Student: The target is a Toprim domain-containing protein from Candidatus Bathyarchaeota, possibly just one domain of it.

Target sequence: MKRFEKNSPSFSVQEKHEKLGLLLKELVERSSEGAVILVEGVKDAKALKSIGVSGKICCIKNRKIPLYDLLSEYVNVKEELIVLTDFDRRGVQLAEKITRYLEKYGKHPNLTFWNRIYGFLSGEIKDVEGLSSYLKHVKRRYRKHPLSVMLS

Starting minibinder: NNGFTKEEVEEAMEEAIQAARDGKDPLEIRHALRRVRLMANASGLYSYEEAEELVEEVAREVEEELQ

Folding the sequences together gives this model.
């Protein structure tokens, strides 16, 4: 039995791309102001750099230490922490573990970019690495598209 | 891996409301609401706007229970 179907999205593809572009520009700005972005792997970090992210990126799975030992390094960091784990069940669980642990010590990791990016691109990408591929596809298809400047 | 089912999202919604009814610590209630938002967005069942509306409805019910 079918319930609600997604055959009529909430906004047009062009409107989605415009909002995504503004969001990614804000992410790049936050990084340039010192925010640390936590991602799962090196390919995610590479994808973020390809759209203009210039600040520190922590690749959680590449550290090869227990998660909570890694997170303890960020308890006293004064910079903003932005969480961009994978956009699936495991990534949700990881984001929850990161947030719950750090909040015990007064840190408040930012999940706004996680929720909004995945909300815009749910079903299209599974991780931050996939974001880069998505943007390259859009750039090839639509010259002078708002998203194309994210790859310059 | 697959996204969350509709039943799992609805269960998380009820868990957040029940945590408020049970008088759980405010931090635990906040975590429960956060889980609803993350699961709704990860499910693939809701647009971004629909997920936000769903979280707002749960938050309203939570506030009523905390009254």
């Amino acid at each position: 039995m079918k319930r609600f179907e997604k055959n009529s999205p909430s906004f047009s593809v062009q409107e989605k791309h415009e909002k995504l572009g503004l969001l990614l520009k804000e992410l790049v700005e936050r990084s340039s102001e010192g925010a640390v972005i936590l991602v799962e792997g090196v390919k995610d970090a590479k994808a973020l750099k390809s759209i203009g992210v210039s600040g520190k990126i922590c690749c959680i799975k590449n550290r090869k230490i227990p998660l909570y030992d890694l997170l303890s390094e960020y308890v006293n960091v004064k910079e903003e922490l932005i969480v961009l784990t994978d956009f699936d069940r495991r990534g949700v669980q990881l984001a929850e573990k990161i947030t719950r642990y750090l909040e015990k010590y007064g840190k408040h990791p930012n999940l706004t970019f996680w929720n909004r990016i995945y909300g815009f691109l749910s079903g299209e990408i599974k991780d931050v690495e996939g974001l880069s591929s998505y943007l390259k596809h859009v750039k090839r298809r639509y010259r002078k598209h708002p998203l194309s400047v994210m790859l310059s | 891996n697959n996204g969350f089912t509709k039943e799992e999202v609805e269960e998380a919604m009820e868990e957040a409301i029940q945590a408020a009814r049970d008088g759980k610590d405010p931090l635990e209630i906040r975590h429960a609401l956060r889980r609803v938002r993350l699961m709704a967005n990860a499910s693939g069942l809701y647009s971004y706007e629909e997920a936000e509306e769903l979280v707002e409805e749960v938050a309203r019910e939570v506030e009523e229970e905390l009254q």

Tutor: Every structure and outcome here is a computed prediction, not a laboratory measurement.

Student: The first variant is Asn2→Asp/Glu50→Ala. The binder's Asn2 only grazes target Arg89, and Glu50, in its third helix, has no lasting contact. Should these go into affinity maturation?

Tutor: They are optional, since predicted binding is about the same, and the start remains the incumbent. Asp2 forms a backbone hydrogen bond with Arg89 but puts negative charge near target Asp88, effects that may cancel. Ala50 stays out of contact.

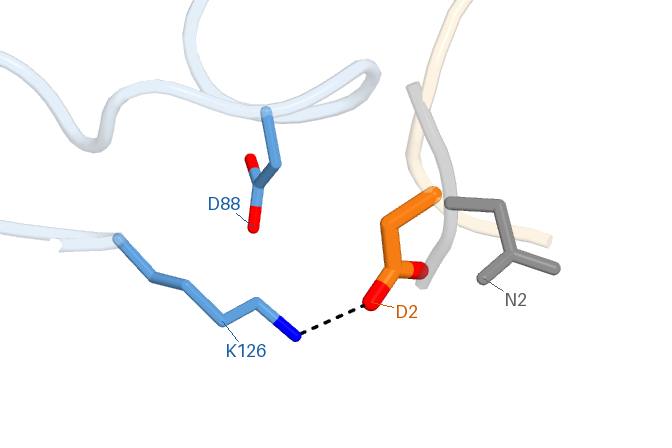
Asn2→Asp near target Asp88 and Lys126, with the old side chain gray, the new one orange and target residues blue. In every panel, a dashed line is a polar contact in that particular model; the text goes by what most predictions agree on, which may be fewer bonds.

Student: Glu8, in the binder's first helix, forms a salt bridge with target Arg89. Tyr48, in its third, lies against target Asn115, Arg116, Gly119 and Phe120. If I introduce Glu8→Tyr/Tyr48→His, does binding go down?

Tutor: Yes, predicted binding drops sharply. No reliable bound arrangement emerges, so the new contacts are unknown. Losing the charge pair, shrinking the aromatic ring, or both could be responsible.

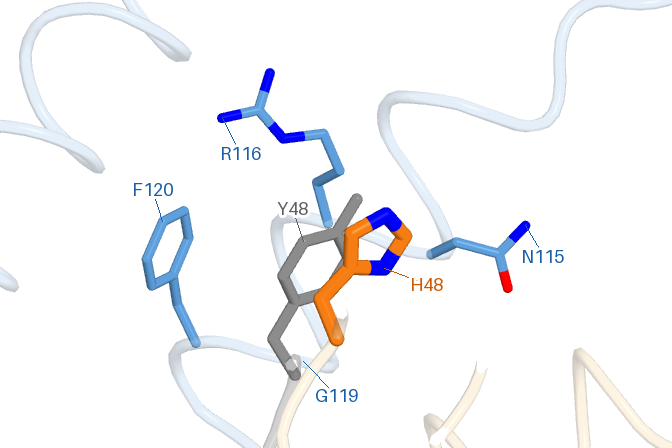
Tyr48→His with target Asn115, Arg116, Gly119 and Phe120.

Student: What does Gly3→Asn/Glu8→Asp do to affinity? Both binder residues engage target Arg89, Gly3 through a backbone hydrogen bond and Glu8 through its charge.

Tutor: Nothing meaningful; predicted affinity holds steady and the incumbent stays. Asn3 only brushes Arg89, but Asp8 keeps the salt bridge, suggesting that a shorter acid can serve there.

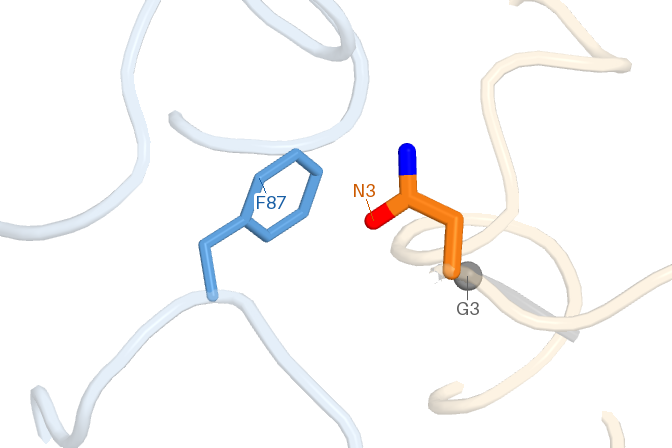
Gly3→Asn beside target Phe87.

Student: What does Asn1→Thr/Ser47→Asn do to the strength of the complex? Both are binder loop positions without a persistent target contact.

Tutor: Nothing notable in the prediction, so neither is kept. The new residues also stay clear of the target, which probably explains why these polar swaps matter so little.

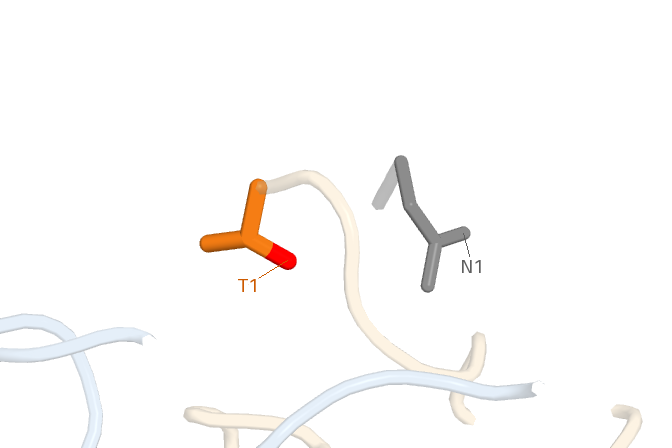
Asn1→Thr, with the old binder overlaid on the new pose and no target residue near enough to draw.

Student: Arg35, in the binder's second helix, rests against target Glu96 and forms a salt bridge with it, while Asn1 is free. What would you expect from Asn1→Asp/Arg35→Lys?

Tutor: Probably weaker binding, so the incumbent stands. Asp1 remains out of contact, and Lys35 still touches Glu96 but loses the salt bridge. Arginine's longer reach and broad charged tip may suit that glutamate better, though the substitution is not tested alone.

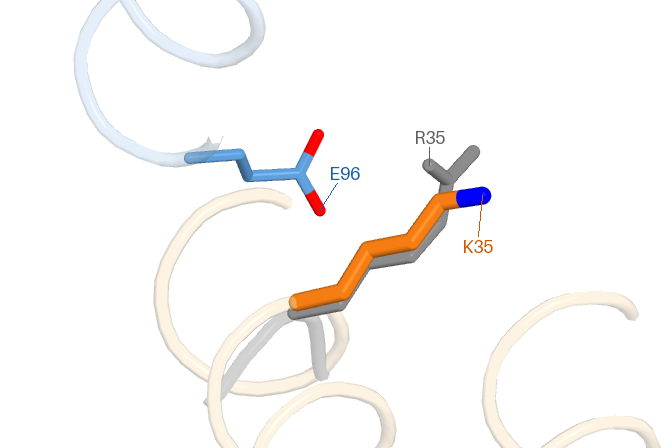
Arg35→Lys next to target Glu96.

Student: Is Phe4→Asp/His31→Tyr favourable? The binder's Phe4 lies in a loop against target Arg89 and Val92, and His31, in the second helix, leans on target Arg100.

Tutor: No, it is predicted to be unfavourable and is dropped. Asp4 loses contact, while Tyr31 still meets Arg100. The binder's Gly3 loses its bond to Arg89, and its Glu28 loses a salt bridge with Arg100. Binder Met39 now reaches Val92, and binder Arg34 trades packing on target Thr99 for a hydrogen bond. Either substitution could be unsettling its neighbours.

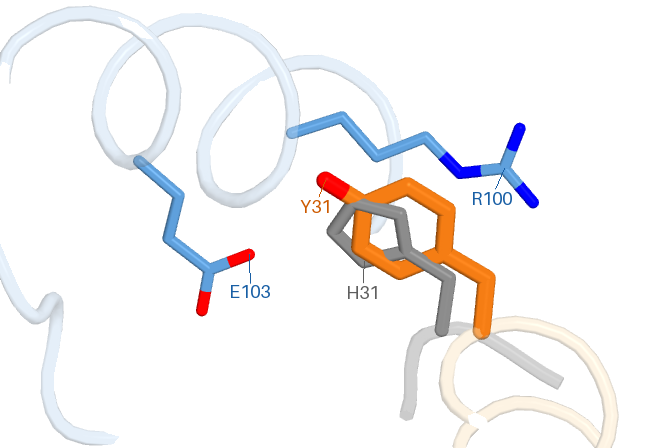
His31→Tyr with target Arg100 and Glu103.

Student: Should Leu38→Thr/Glu50→Arg go into affinity maturation? Leu38, in the binder's second helix, sits against target Val92 and Trp114, whereas Glu50 makes no regular contact.

Tutor: No; the prediction is for much weaker binding. Thr38 touches the same residues and Arg50 stays free, but the binder shifts. Its His31 reaches target Thr99, while its Asn41 loses a hydrogen bond to target Asn115 and its Tyr48 leaves target Phe120. Small, polar threonine probably fills this hydrophobic patch poorly, although the charge reversal may contribute.

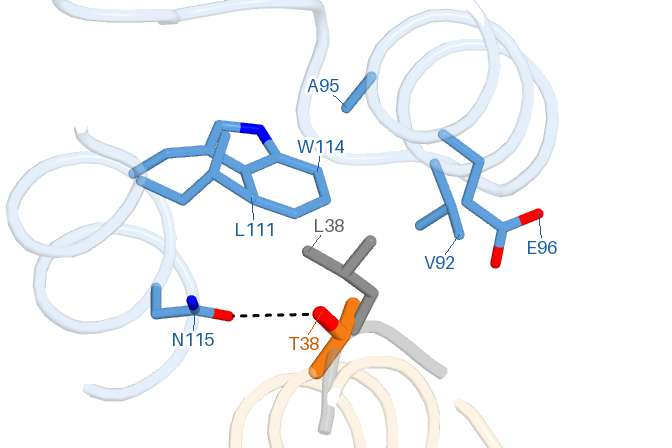
Leu38→Thr among target Val92, Ala95, Glu96, Leu111, Trp114 and Asn115.

Student: The binder's Glu28 and Arg35 form salt bridges from the second helix to target Arg100 and Glu96, respectively. With Glu28→Ile/Arg35→Glu, does binding go down?

Tutor: Yes, it falls steeply in the prediction, and no trustworthy pose is found. Isoleucine cannot form a salt bridge, and Glu35 would face another acid. Lost charge complementarity is the likely cause, with each substitution's share unknown.

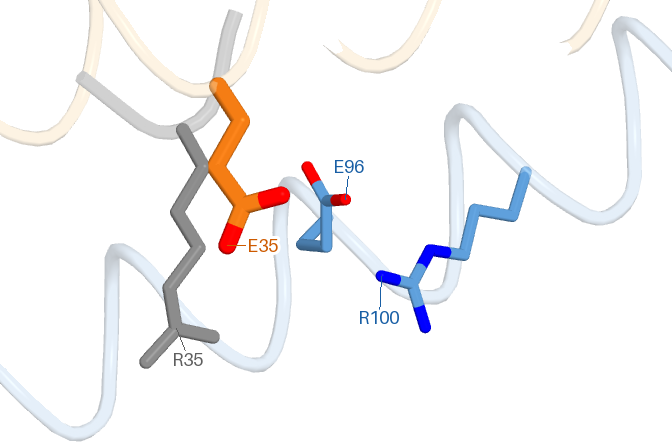
Arg35→Glu with target Glu96 and Arg100.

Student: What does Phe4→Tyr/Gly44→Ala do to affinity? The binder's Phe4 covers target Arg89 and Val92, and Gly44, in the loop after the second helix, skims target Ser122.

Tutor: Predicted affinity holds steady, leaving the incumbent in place. Tyr4 keeps the ring's contacts, as suits such a similar side chain. Ala44 settles against Ser122 and adds a backbone hydrogen bond, with no evident benefit.

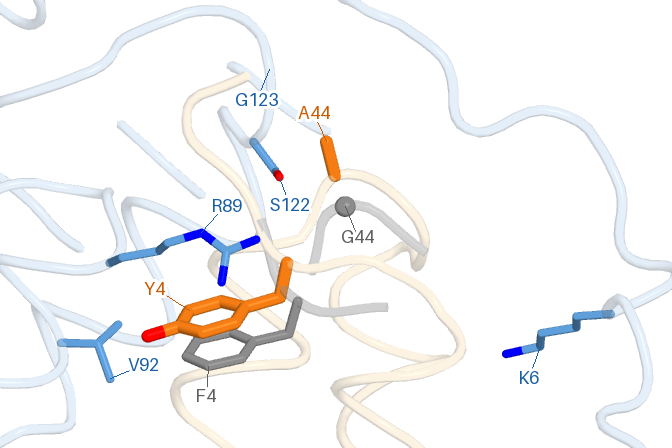
Phe4→Tyr/Gly44→Ala with target Lys6, Arg89, Val92, Ser122 and Gly123.

Student: What does Gly3→Arg/Gly44→Pro do to the complex? The binder's Gly3 bonds through its backbone to target Arg89, and Gly44 lightly touches target Ser122.

Tutor: It is predicted to strengthen it, and this variant becomes the incumbent. Arg3 keeps the backbone bond, while Pro44 only brushes Ser122 and Gly123. The gains lie next door: binder Asn1 and Ser43 make backbone hydrogen bonds to Arg89 and Ser122, respectively, and binder Asn2 meets target Asp88. Replacing flexible glycines may settle the loops, but Asn3 and Ala44 bring no such improvement, so the particular residues seem to matter.

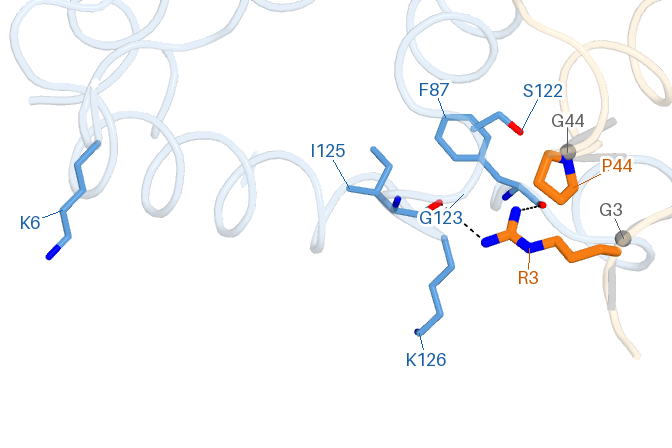
Gly3→Arg/Gly44→Pro with target Lys6, Phe87, Ser122, Gly123, Ile125 and Lys126.

Student: In this incumbent's second helix, Leu38 contacts target Val92, Leu111 and Trp114, and Ala42 also touches Trp114. What would you expect from Leu38→Tyr/Ala42→Val?

Tutor: Probably far weaker binding, so the incumbent holds. Tyr38 keeps those partners, and Val42 adds target Phe87, Asp88 and Val92. Binder His31 reaches target Thr99, but binder Arg34 leaves Leu111 and binder Asn41 stops packing against target Asn115 and Gly119. The added bulk may keep the helix from seating properly.

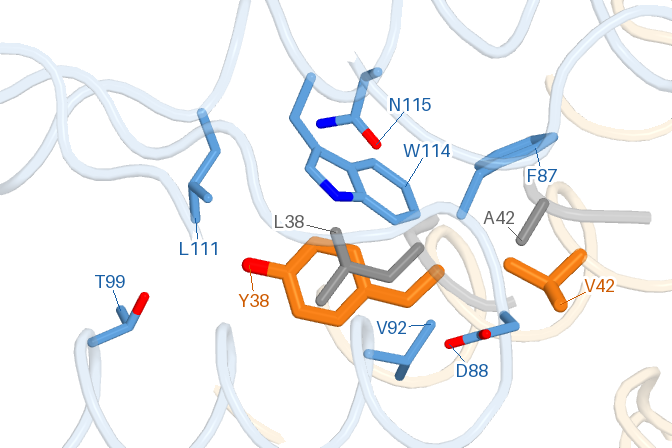
Leu38→Tyr/Ala42→Val with target Phe87, Asp88, Val92, Thr99, Leu111, Trp114 and Asn115.

Student: Is Asn2→Asp/Ala51→Lys favourable? The binder's Asn2 now touches target Asp88 and bonds backbone to backbone with Arg89, while Ala51, in the third helix, has no sustained contact.

Tutor: Yes, the prediction is favourable, and this becomes the incumbent. Asp2 keeps its contacts despite the like charge. Lys51 hydrogen-bonds to target Ser122 and the backbone of Tyr118 and Gly119. Binder Arg3 and Asn41 also gain bonds to Ser122, though binder Tyr48 leaves target Asn115 and Arg116.

Lysine's long reach and positive tip suit exposed backbone carbonyls near a helix end. That makes it the likelier contributor, especially as the earlier Asp2 variant is neutral, but it is not isolated.

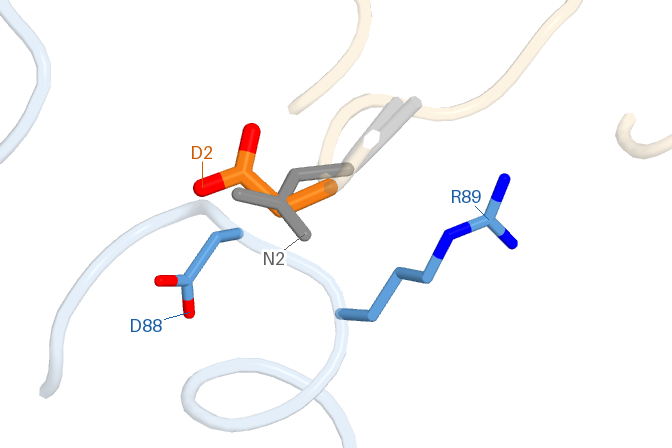
Asn2→Asp beside target Asp88 and Arg89.

Student: Should Arg37→Ser/Glu53→Ala go into affinity maturation? Arg37, in the binder's second helix, lies against target Asn115, and Glu53, in the third, hydrogen-bonds to target Ser8.

Tutor: They are optional; predicted binding seems unaffected, and neither is carried forward. Ser37 replaces the packing with a hydrogen bond to Asn115, perhaps an even trade. Ala53 loses the link to Ser8, which appears dispensable.

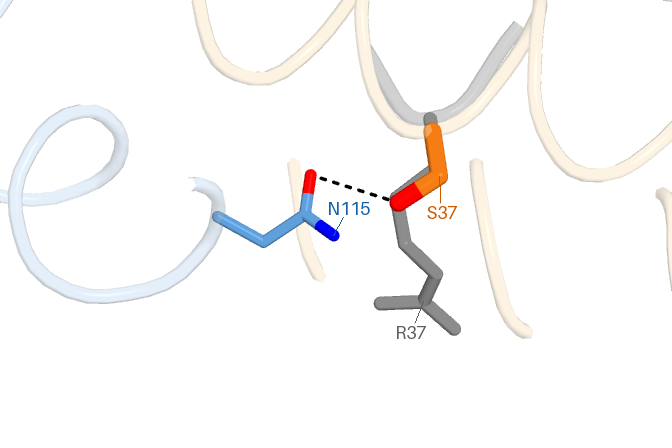
Arg37→Ser next to target Asn115.

Student: If I introduce Phe4→Pro/Arg37→Ser, does binding go down? The binder's Phe4 still rests on target Arg89 and Val92, and its Arg37 on target Asn115.

Tutor: No, it holds steady in the prediction, and the incumbent stays. Ser37 again bonds to Asn115. Pro4 hardly reaches Arg89, but binder Glu8 and Met39 now press against Arg89 and Val92, respectively, possibly compensating. An aromatic ring at position 4 therefore looks nonessential in this design.

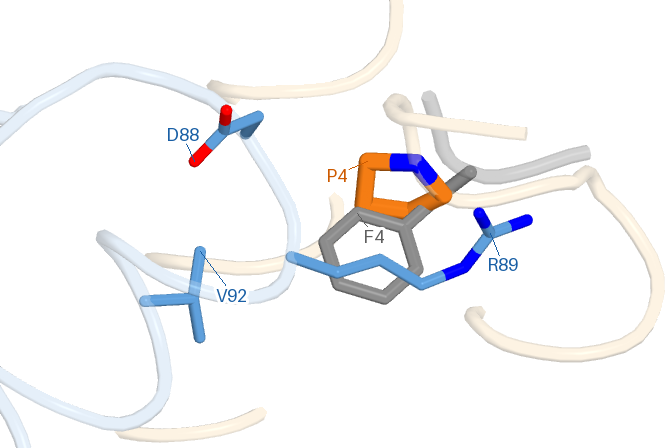
Phe4→Pro with target Asp88, Arg89 and Val92.

Student: What does Glu53→Ala/Leu54→Met do to affinity? In the binder's third helix, Glu53 bonds to target Ser8 and Leu54 touches the target's own Phe4.

Tutor: Nothing meaningful is predicted, so the incumbent is unchanged. Neither new residue keeps a target contact, suggesting that these links to the target's N-terminal stretch contribute little.

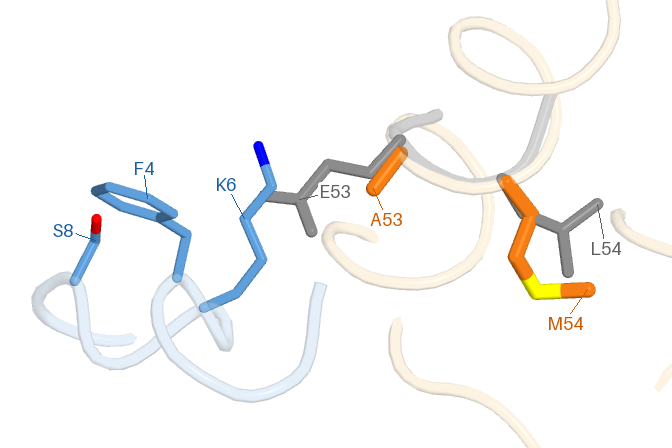
Glu53→Ala/Leu54→Met with target Phe4, Lys6 and Ser8.

Student: What does His31→Gln/Asn41→Leu do to the complex? The binder's His31 leans on target Arg100. Asn41, late in the second helix, nestles against target Asn115 and Gly119, hydrogen-bonding to Asn115 and, through backbone, to Ser122.

Tutor: It is predicted to weaken it greatly and is not kept. Gln31 stays against Arg100 and hydrogen-bonds to it and target Glu103. Leu41 touches target Trp114, Asn115 and Tyr118 but loses asparagine's hydrogen bonds. Binder Ala42 gains target Asp88, while binder Arg3 and Ser43 lose Ser122 and binder Arg34 stops packing on target Thr99. Leucine probably disrupts a polar network, though Gln31 may share the blame.

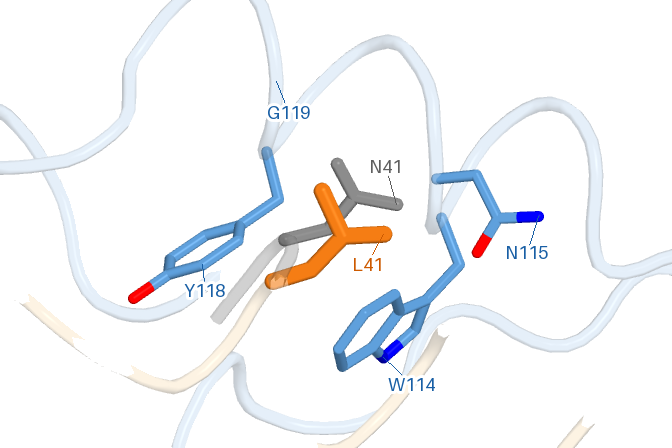
Asn41→Leu with target Trp114, Asn115, Tyr118 and Gly119.

Student: Which design is best overall?

Tutor: The one carrying Asn2→Asp/Gly3→Arg/Gly44→Pro/Ala51→Lys. It is predicted to bind better than the start, with a confidently modelled interface.

Final sequence: NDRFTKEEVEEAMEEAIQAARDGKDPLEIRHALRRVRLMANASPLYSYEEKEELVEEVAREVEEELQ

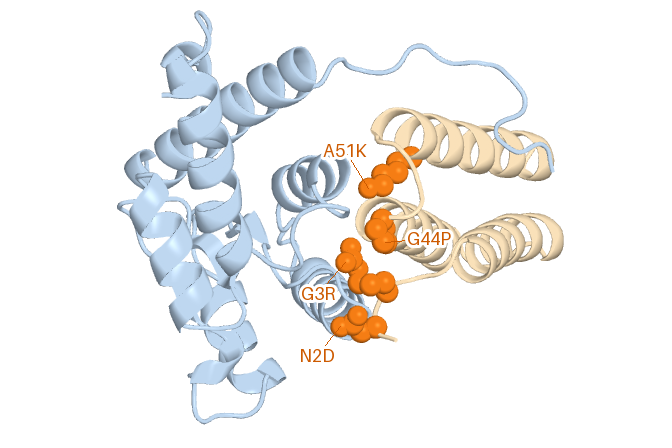
The final complex, with the target pale blue, the binder pale orange and side chains that differ from the start as orange spheres.

Student: What does this target want from a binder?

Tutor: Since substitutions come in pairs, single positions are inferences. The predictions favor a second helix with a medium-sized hydrophobe, Leu38, against target Val92, Leu111 and Trp114, a small residue at 42, and polar Asn41 facing target Asn115. Matched charges flank these: binder Arg35 with target Glu96, Glu28 with Arg100, and Arg30 and Arg34 with Glu103.

They also favor an acid at binder position 8 for target Arg89, Tyr48 against target Gly119 and Phe120, Arg3 together with Pro44 in the loops, and Lys51 reaching target Tyr118, Gly119 and Ser122. Binder positions 37, 47, 53 and 54 look tolerant, and position 4 accepts tyrosine or proline.

The predictions argue against shrinking or crowding the Leu38 site, making position 41 hydrophobic, and giving up the salt bridges to target Arg89, Glu96 and Arg100.